# Fitting an antibody to the strands of a Butyrivibrio sporulation protein

A site made mostly of β-strands poses a mixed chemical problem. Here hydrophobic side chains lay among charged ones, and a binder covering them also had to accommodate the polar backbone beneath. The target was a sporulation protein from Butyrivibrio, possibly one domain of it, and the binder was an antibody Fv. Every structure and binding effect described here was computed, not measured.

Target sequence: MKEFSPIITIHGNKELYIENFKKIYELRNELVKIMTDESIVNIKGNNLYVEYMNDSDIKIIGNLSEVKLSEV

Starting Fv: VH: QVQLVQSGAEVKKPGASVKVSCKASGYTFRNYFISWVRQAPGQGLEWMGWILFGSGITNYAQKLQGRVTMTTDTSTSTAYMELRSLRSDDTAVYYCARHGVRYFSAFGLWGRGTLVTVSS VL: DIQMTQSPSSVSASVGDRVTITCRASQGIDDDLAWYQQKPGKAPKLLIYAADELESGVPSRFSGSGSGTDFTLTISSLQPEDFATYYCQQYSIKTTTFGGGTKVEIK

Structure prediction before any mutation:
């Protein structure tokens, strides 16, 4: 099975979309942590929620204040 | 203080459908996964699927695909599981469970269960 | 799907005994493993998540270990209230699989 690099797309401060995510580590109104093969995507804000998700892709919407990539 | 309150026991005939409800109290349902798990008499636990309450995104166990529908009603903070084309081996206690906010899939809060009996 | 093999299917033990229950995944699952306790007529109760993290309010005599494919639940000193059936659970976004259960009975 071929691993695919994550693609992170941010529209303004309202939407964040991740292609090729692996796990959800945390899913709260003010904090979302998504693991990828390359990093943990740390998303801070308020009124954060999942608008769309399938086996490999996830879209977070709300008021984004910070997006940080940290080591796996 | 947080509770999942399930609807009462049901008796059904083969071929019918059943819809079990799971009402949350004590919090707002957004960003919470609800799983349904069943347990036949004397048997182990069988995961049926999850629903993401706010958005309504679902994922069903493969063996139940096509027979199960999970829905939510945000105005009443209630999740529903409907199982169609019932067979006698669908007789079980049906649980709803809320996933934790950390580590996604561990089930920290459970309803008390709803017995569904399928018999002629 | 991932198969979860739990052993033993039952164990007879005395109060004060150290009890060890194992769970083996058919493929690597990192630490995405939980342990539950279930008493007759009751819903399961979460004990351990992330393989070794103790759920709030669970006595410290319960502990979990393992990663990858081999996991263990240990009760360091069995108490009368610990006689129950225990289940492991692999979890992921795609699917969730429970082990077959281990009944812990009084000797």

Binder residues are marked VH or VL and numbered sequentially along each chain; all others belong to the target. Each round mutated the parent, the best design up to that point.

## CDR-H1 and CDR-H2 over the hydrophobic patch

Round 1 paired VH F33N with VH S55M. The phenylalanine had rested on target L27 and M53, while the serine only grazed V50. The result was a large predicted loss. The complex could not be placed with confidence, so no new contacts could be read, though trading a ring for a small amide plausibly left the patch uncovered.

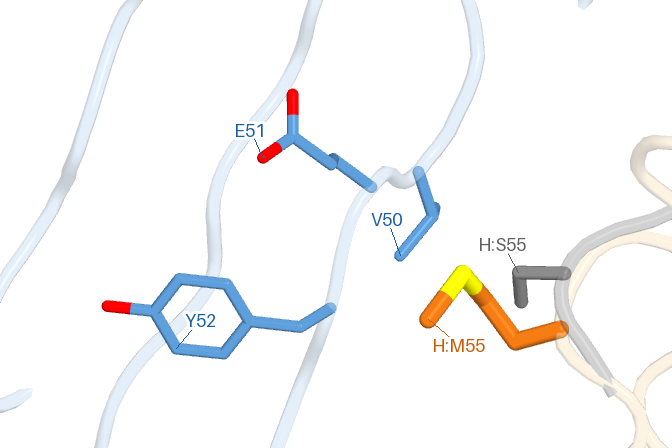
VH S55M near target V50, E51 and Y52, with the old side chain gray, the new one orange and target residues blue. Dashes in these pictures mark polar contacts in a single prediction; the text follows the consensus of the predictions, so the two can differ.

Round 2 tried VH R30Y and VH I57F, where arginine had lain against target Y49 and isoleucine against Y52 and M53. The calculation disfavored the pair. Both rings kept those partners, and VH F57 also reached E51, while VH F33 slid from L27 to I24. That displacement may have mattered, but the contacts gave no clear explanation.

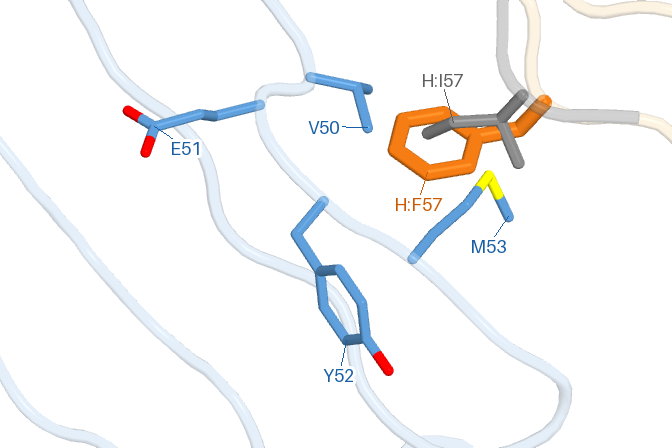
VH I57F beside target V50, E51, Y52 and M53.

## CDR-H3 and the target backbone

Round 3 introduced VH G100N and VH V101Q. The glycine had no lasting contact; the valine touched target R28 and formed a backbone-to-backbone hydrogen bond with L27. This design was more likely to bind, by the model, and became the parent. VH Q101 kept both interactions and added a hydrogen bond to the L27 backbone, while VH F33 picked up I24. The glutamine amide seemed the likely contributor, although VH N100, still without a steady partner, might have shaped the loop.

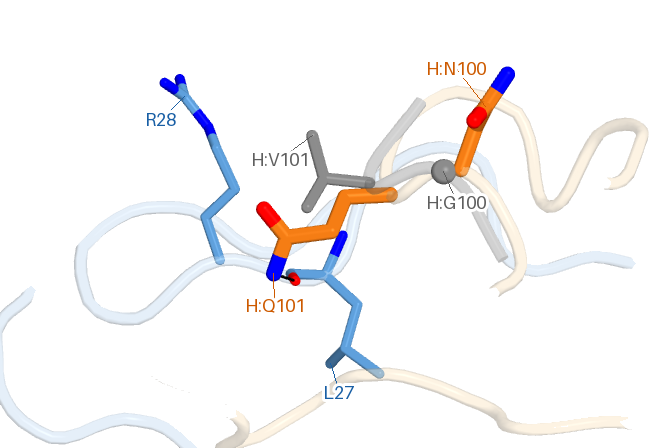
VH V101Q and VH G100N, with target L27 and R28.

## The patch and its rim

Round 4 combined VH F33V, replacing the ring that now spanned target I24, L27 and M53, with VH S55P at the fringe of V50. These mutations were expected to hurt badly. The valine held no steady contact, the proline only brushed V50 and E51, and VH Y103 lost its backbone bond to Y25, although VL D32 pressed closer to K23. Valine was probably too short to bridge the patch.

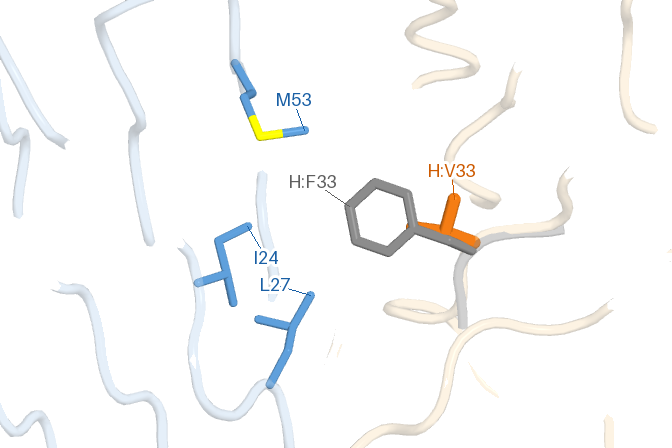
VH F33V with target I24, L27 and M53.

Round 5 made VH N31G, VH F33L and VH R102F. The asparagine had touched target L27 and Y49 and hydrogen-bonded to the L48 backbone, the phenylalanine had covered the patch, and the arginine had formed a salt bridge with E26. The calculation strongly disfavored the trio. No reliable binding geometry emerged, and with so much altered, the cause could not be assigned.

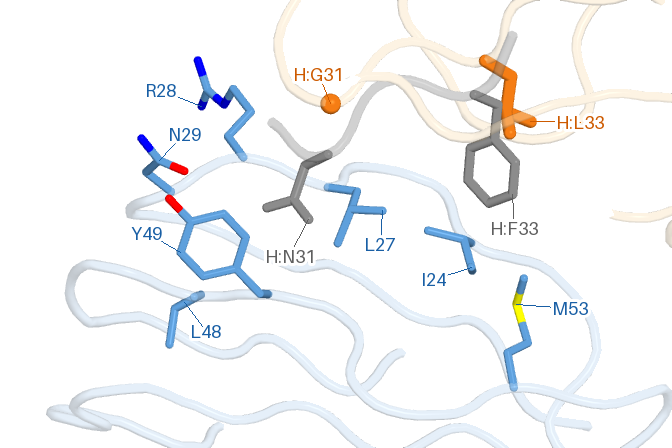
VH N31G and VH F33L among target I24, L27, L48, Y49 and M53.

Round 6 brought VH R30G, VH I57G and VL D32S. In the parent, the arginine met target Y49 and bonded to the N47 backbone, the isoleucine covered Y52 and M53, and the aspartate paired with K23. A large predicted loss followed. The glycines retained little or no contact, and the serine offered K23 only a hydrogen bond. The Fv shifted, losing the added VH Q101 bond to L27, the VL D30 salt bridge to K23 and the VL I93 contact with I24. Trimming the rim probably loosened the whole fit.

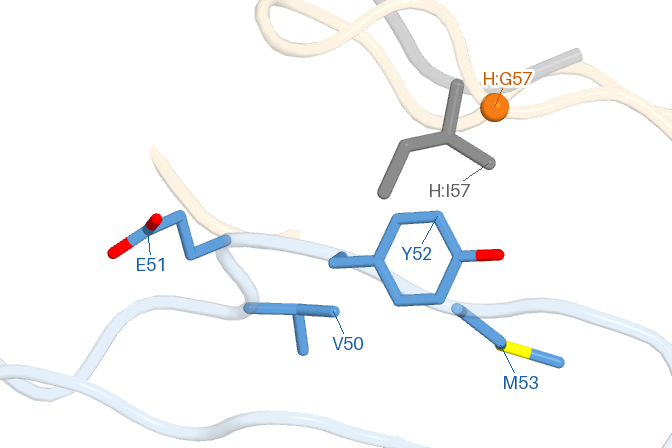
VH I57G near target V50, E51, Y52 and M53.

## The strand from K23 to R28 and its neighbors

Round 7 tested VH Q101D and VL D30W, replacing the glutamine bonded to target L27 and an aspartate paired with K23. By the model, binding became much less likely. VH D101 merely skimmed E26, and the tryptophan settled on M35. VH R102 let go of E26, and VH Y103 lost its bond to Y25. A charged aspartate cannot donate a side-chain hydrogen bond and may have been repelled by E26, though the lost K23 pairing could also have contributed.

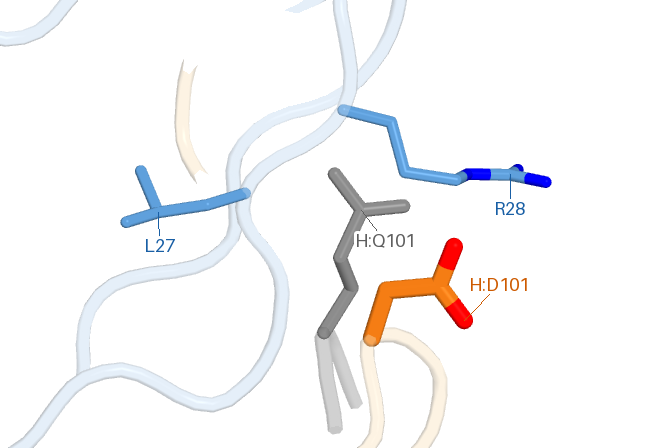
VH Q101D with target L27 and R28.

Round 8 joined VH N31Y to VH Y103L. The asparagine had sat between target L27 and Y49, bonded to L48, and the tyrosine had paired its backbone with Y25. The mutations were strongly disfavored by the calculation. VH Y31 lay against N29 and Y49 without the L48 bond, and VH L103 hardly reached Y25. VH R30 also left Y49, and VH R102 left E26. Hydrophobic contact apparently made a poor substitute for the backbone bonds.

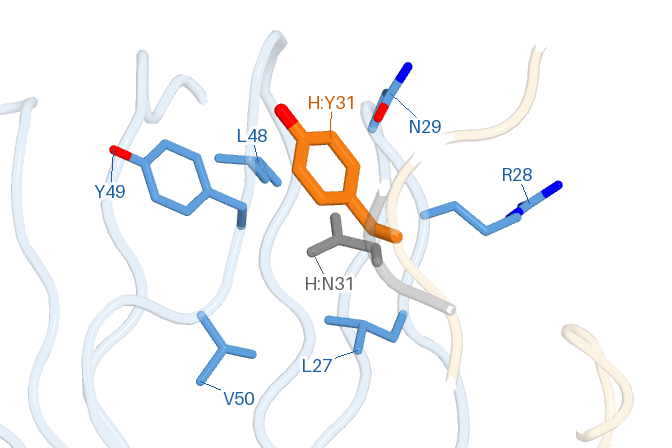
VH N31Y among target L27, N29, L48, Y49 and V50.

## The surface around L27, V50 and M53

Round 9 changed VH R30Y, VH F33W and VH S55G together. The old residues had met target N47 and Y49, the hydrophobic patch, and the edge of V50, respectively. This was expected to hurt severely. The model found no dependable placement. Tryptophan may have been too bulky for the patch, but either companion mutation could have shared the blame.

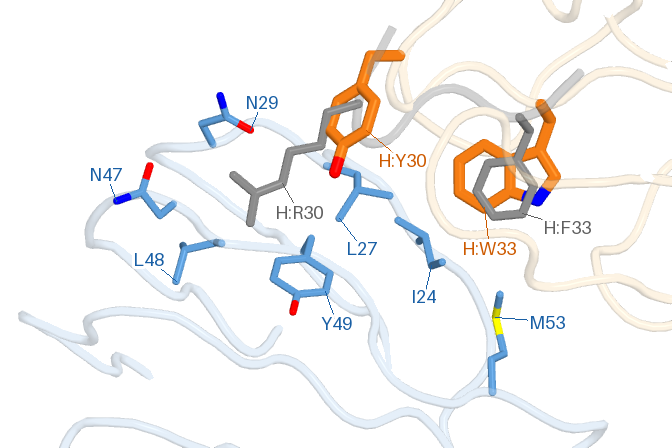
VH F33W and VH R30Y, with target I24, L27, N47, Y49 and M53.

Round 10 took VH F33L, at the patch, with VH Q101V, at target L27 and R28. The predicted loss was large. Neither new residue kept a steady contact, and neighboring interactions with K23, Y25 and E26 fell away. Valine had paired with L27 in the starting design, which suggested that leucine's failure to replace the ring was part of the problem.

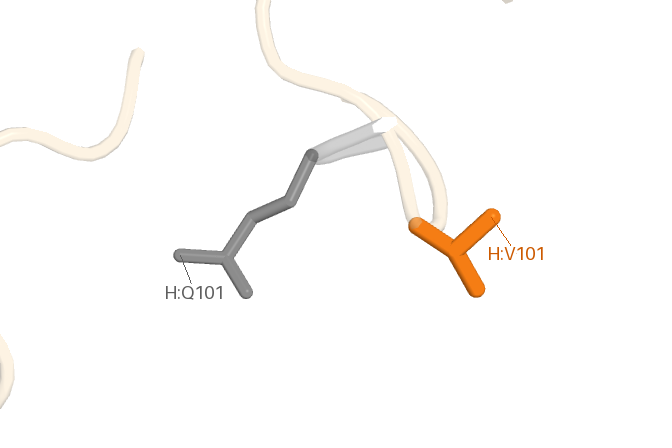
VH Q101V with the old binder laid onto the new pose, where no target residue is close enough to draw.

Round 11 made VH L52Y and VH F104V, whose original side chains had touched target V50 and I24, respectively. The calculation favored this pair, and it became the parent. The tyrosine covered both L27 and V50 and hydrogen-bonded to the V50 backbone, while the smaller valine still reached I24. VH N31 gained a bond to N29, though VH I57 left M53 and VH R102 eased away from E26. Tyrosine's ring and hydroxyl seemed suited to this mixed surface, but its effect was not separated from the valine's.

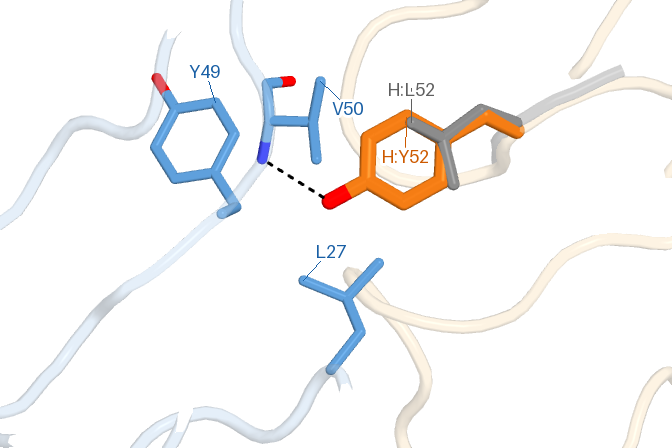
VH L52Y with target L27, Y49 and V50.

Round 12 combined VH F33A, VH I57Y and VL K94Y. The phenylalanine had contacted target L27 and M53, the isoleucine Y52, and the lysine D55 through a salt bridge. The design was far less likely to bind, by the model. Its position on the target was unresolved; stripping the patch and removing a charge pair were both plausible causes.

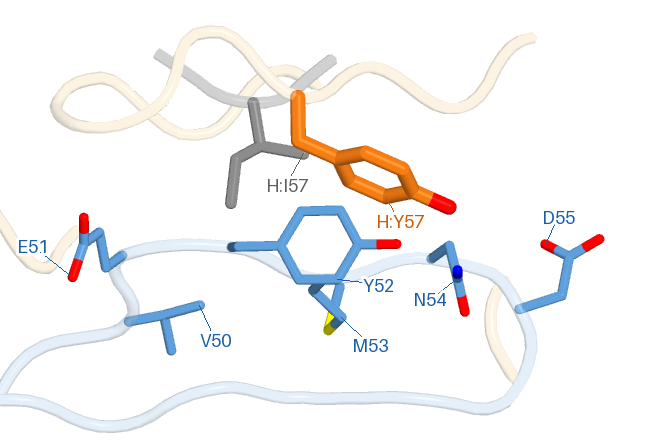
VH I57Y near target Y52, M53 and D55.

## CDR-H3 along I24, Y25 and E26

Round 13 introduced VH F53L, VH Y103H and VL E53N. Neither residue 53 had a steady target contact, and the tyrosine by now only brushed target Y25. The combination was expected to help and became the parent. VH H103 restored the backbone pairing with Y25, VH Q101 regained its own with L27, and VH V104 extended to E26. The smaller, polar ring may have let the loop settle against the strand, although the other mutations, still out of contact, could have acted indirectly.

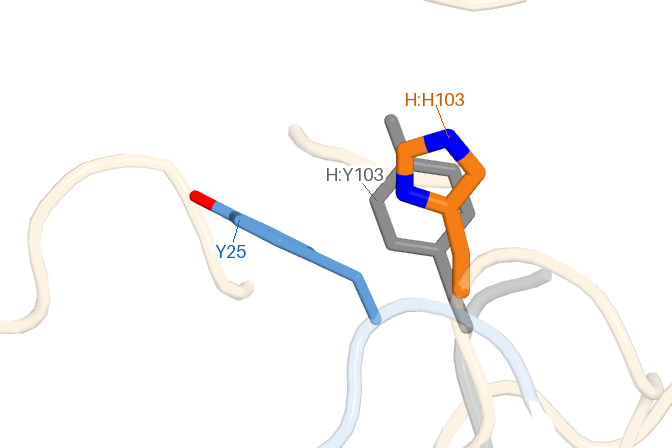
VH Y103H beside target Y25.

Round 14 tried VH R30T, VH V104F and VL K94R at positions that had met target N47 and Y49, I24 and E26, and D55, respectively. The outcome was a predicted loss. The threonine had no lasting partner, VH F104 touched only I24, and VH F33 lost I24. New salt bridges from VL R94 to D55 and VL D30 to K23 apparently did not compensate.

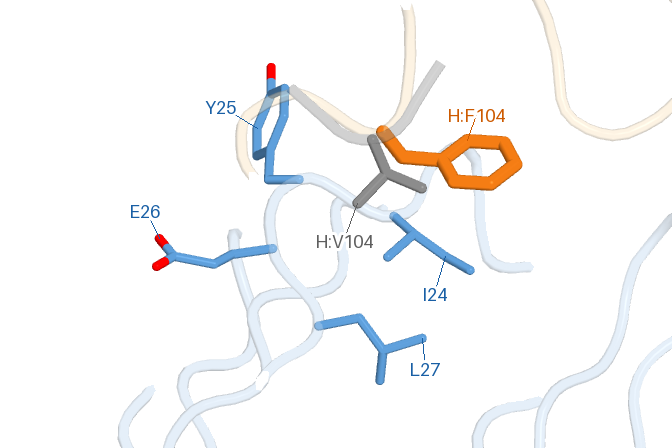
VH V104F with target I24, Y25, E26 and L27.

Round 15 paired VH Q101E with VH V104W, replacing the amide at target L27 and R28 and the valine at I24 and E26. Both together were expected to hurt greatly. The glutamate kept the main-chain pairing and R28 contact but lacked the extra L27 bond, and the tryptophan touched only I24. VH H103 lost Y25 and VH R30 lost N47, although VL D30 paired with K23. Loss of the amide donor and crowding of the loop were likely reasons.

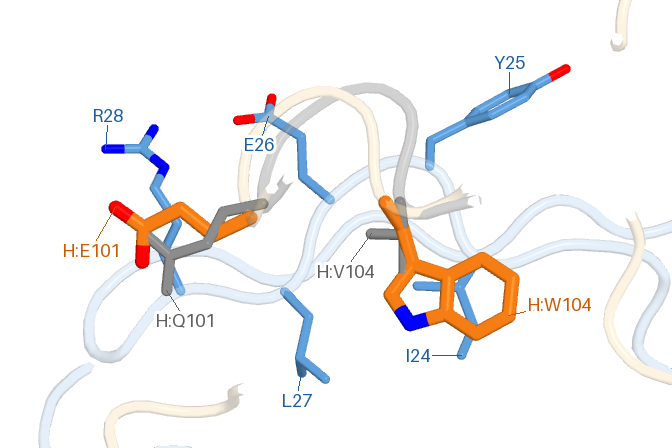
VH Q101E and VH V104W along target I24 to R28.

## What this target wants

The best design came from round 13, carrying VH L52Y, F53L, G100N, V101Q, Y103H and F104V, plus VL E53N. By the model it was far more likely to bind than the start, with a confidently predicted interface.

Final Fv: VH: QVQLVQSGAEVKKPGASVKVSCKASGYTFRNYFISWVRQAPGQGLEWMGWIYLGSGITNYAQKLQGRVTMTTDTSTSTAYMELRSLRSDDTAVYYCARHNQRHVSAFGLWGRGTLVTVSS VL: DIQMTQSPSSVSASVGDRVTITCRASQGIDDDLAWYQQKPGKAPKLLIYAADNLESGVPSRFSGSGSGTDFTLTISSLQPEDFATYYCQQYSIKTTTFGGGTKVEIK

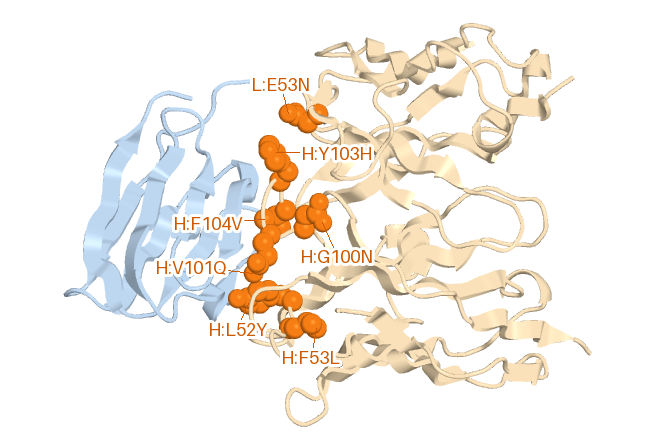
The final complex, with the target pale blue, the binder pale orange and side chains that differ from the start as orange spheres.

Because mutations always came in groups, the preferences of single positions remained inferences. The predictions favored hydrophobic cover over target I24, L27, V50 and M53, supplied by VH F33, W50 and Y52. They also favored bonds to the target backbone: VH R30 to N47, VH N31 to L48, VH Y52 and S55 to V50, VH Q101 to L27, and VH H103 to Y25. CDR-H3 fared best with a neutral amide at VH 101, histidine at VH 103 and a compact valine at VH 104. At the rim, the favored design kept VH I57 against target Y52, VH R102 against E26, and the complementary charges of VL D32 at K23 and VL K94 at D55.

The calculation disfavored every design that replaced VH F33, R30, N31 or I57, put an acid at VH 101, or exchanged VH V104 for a large ring.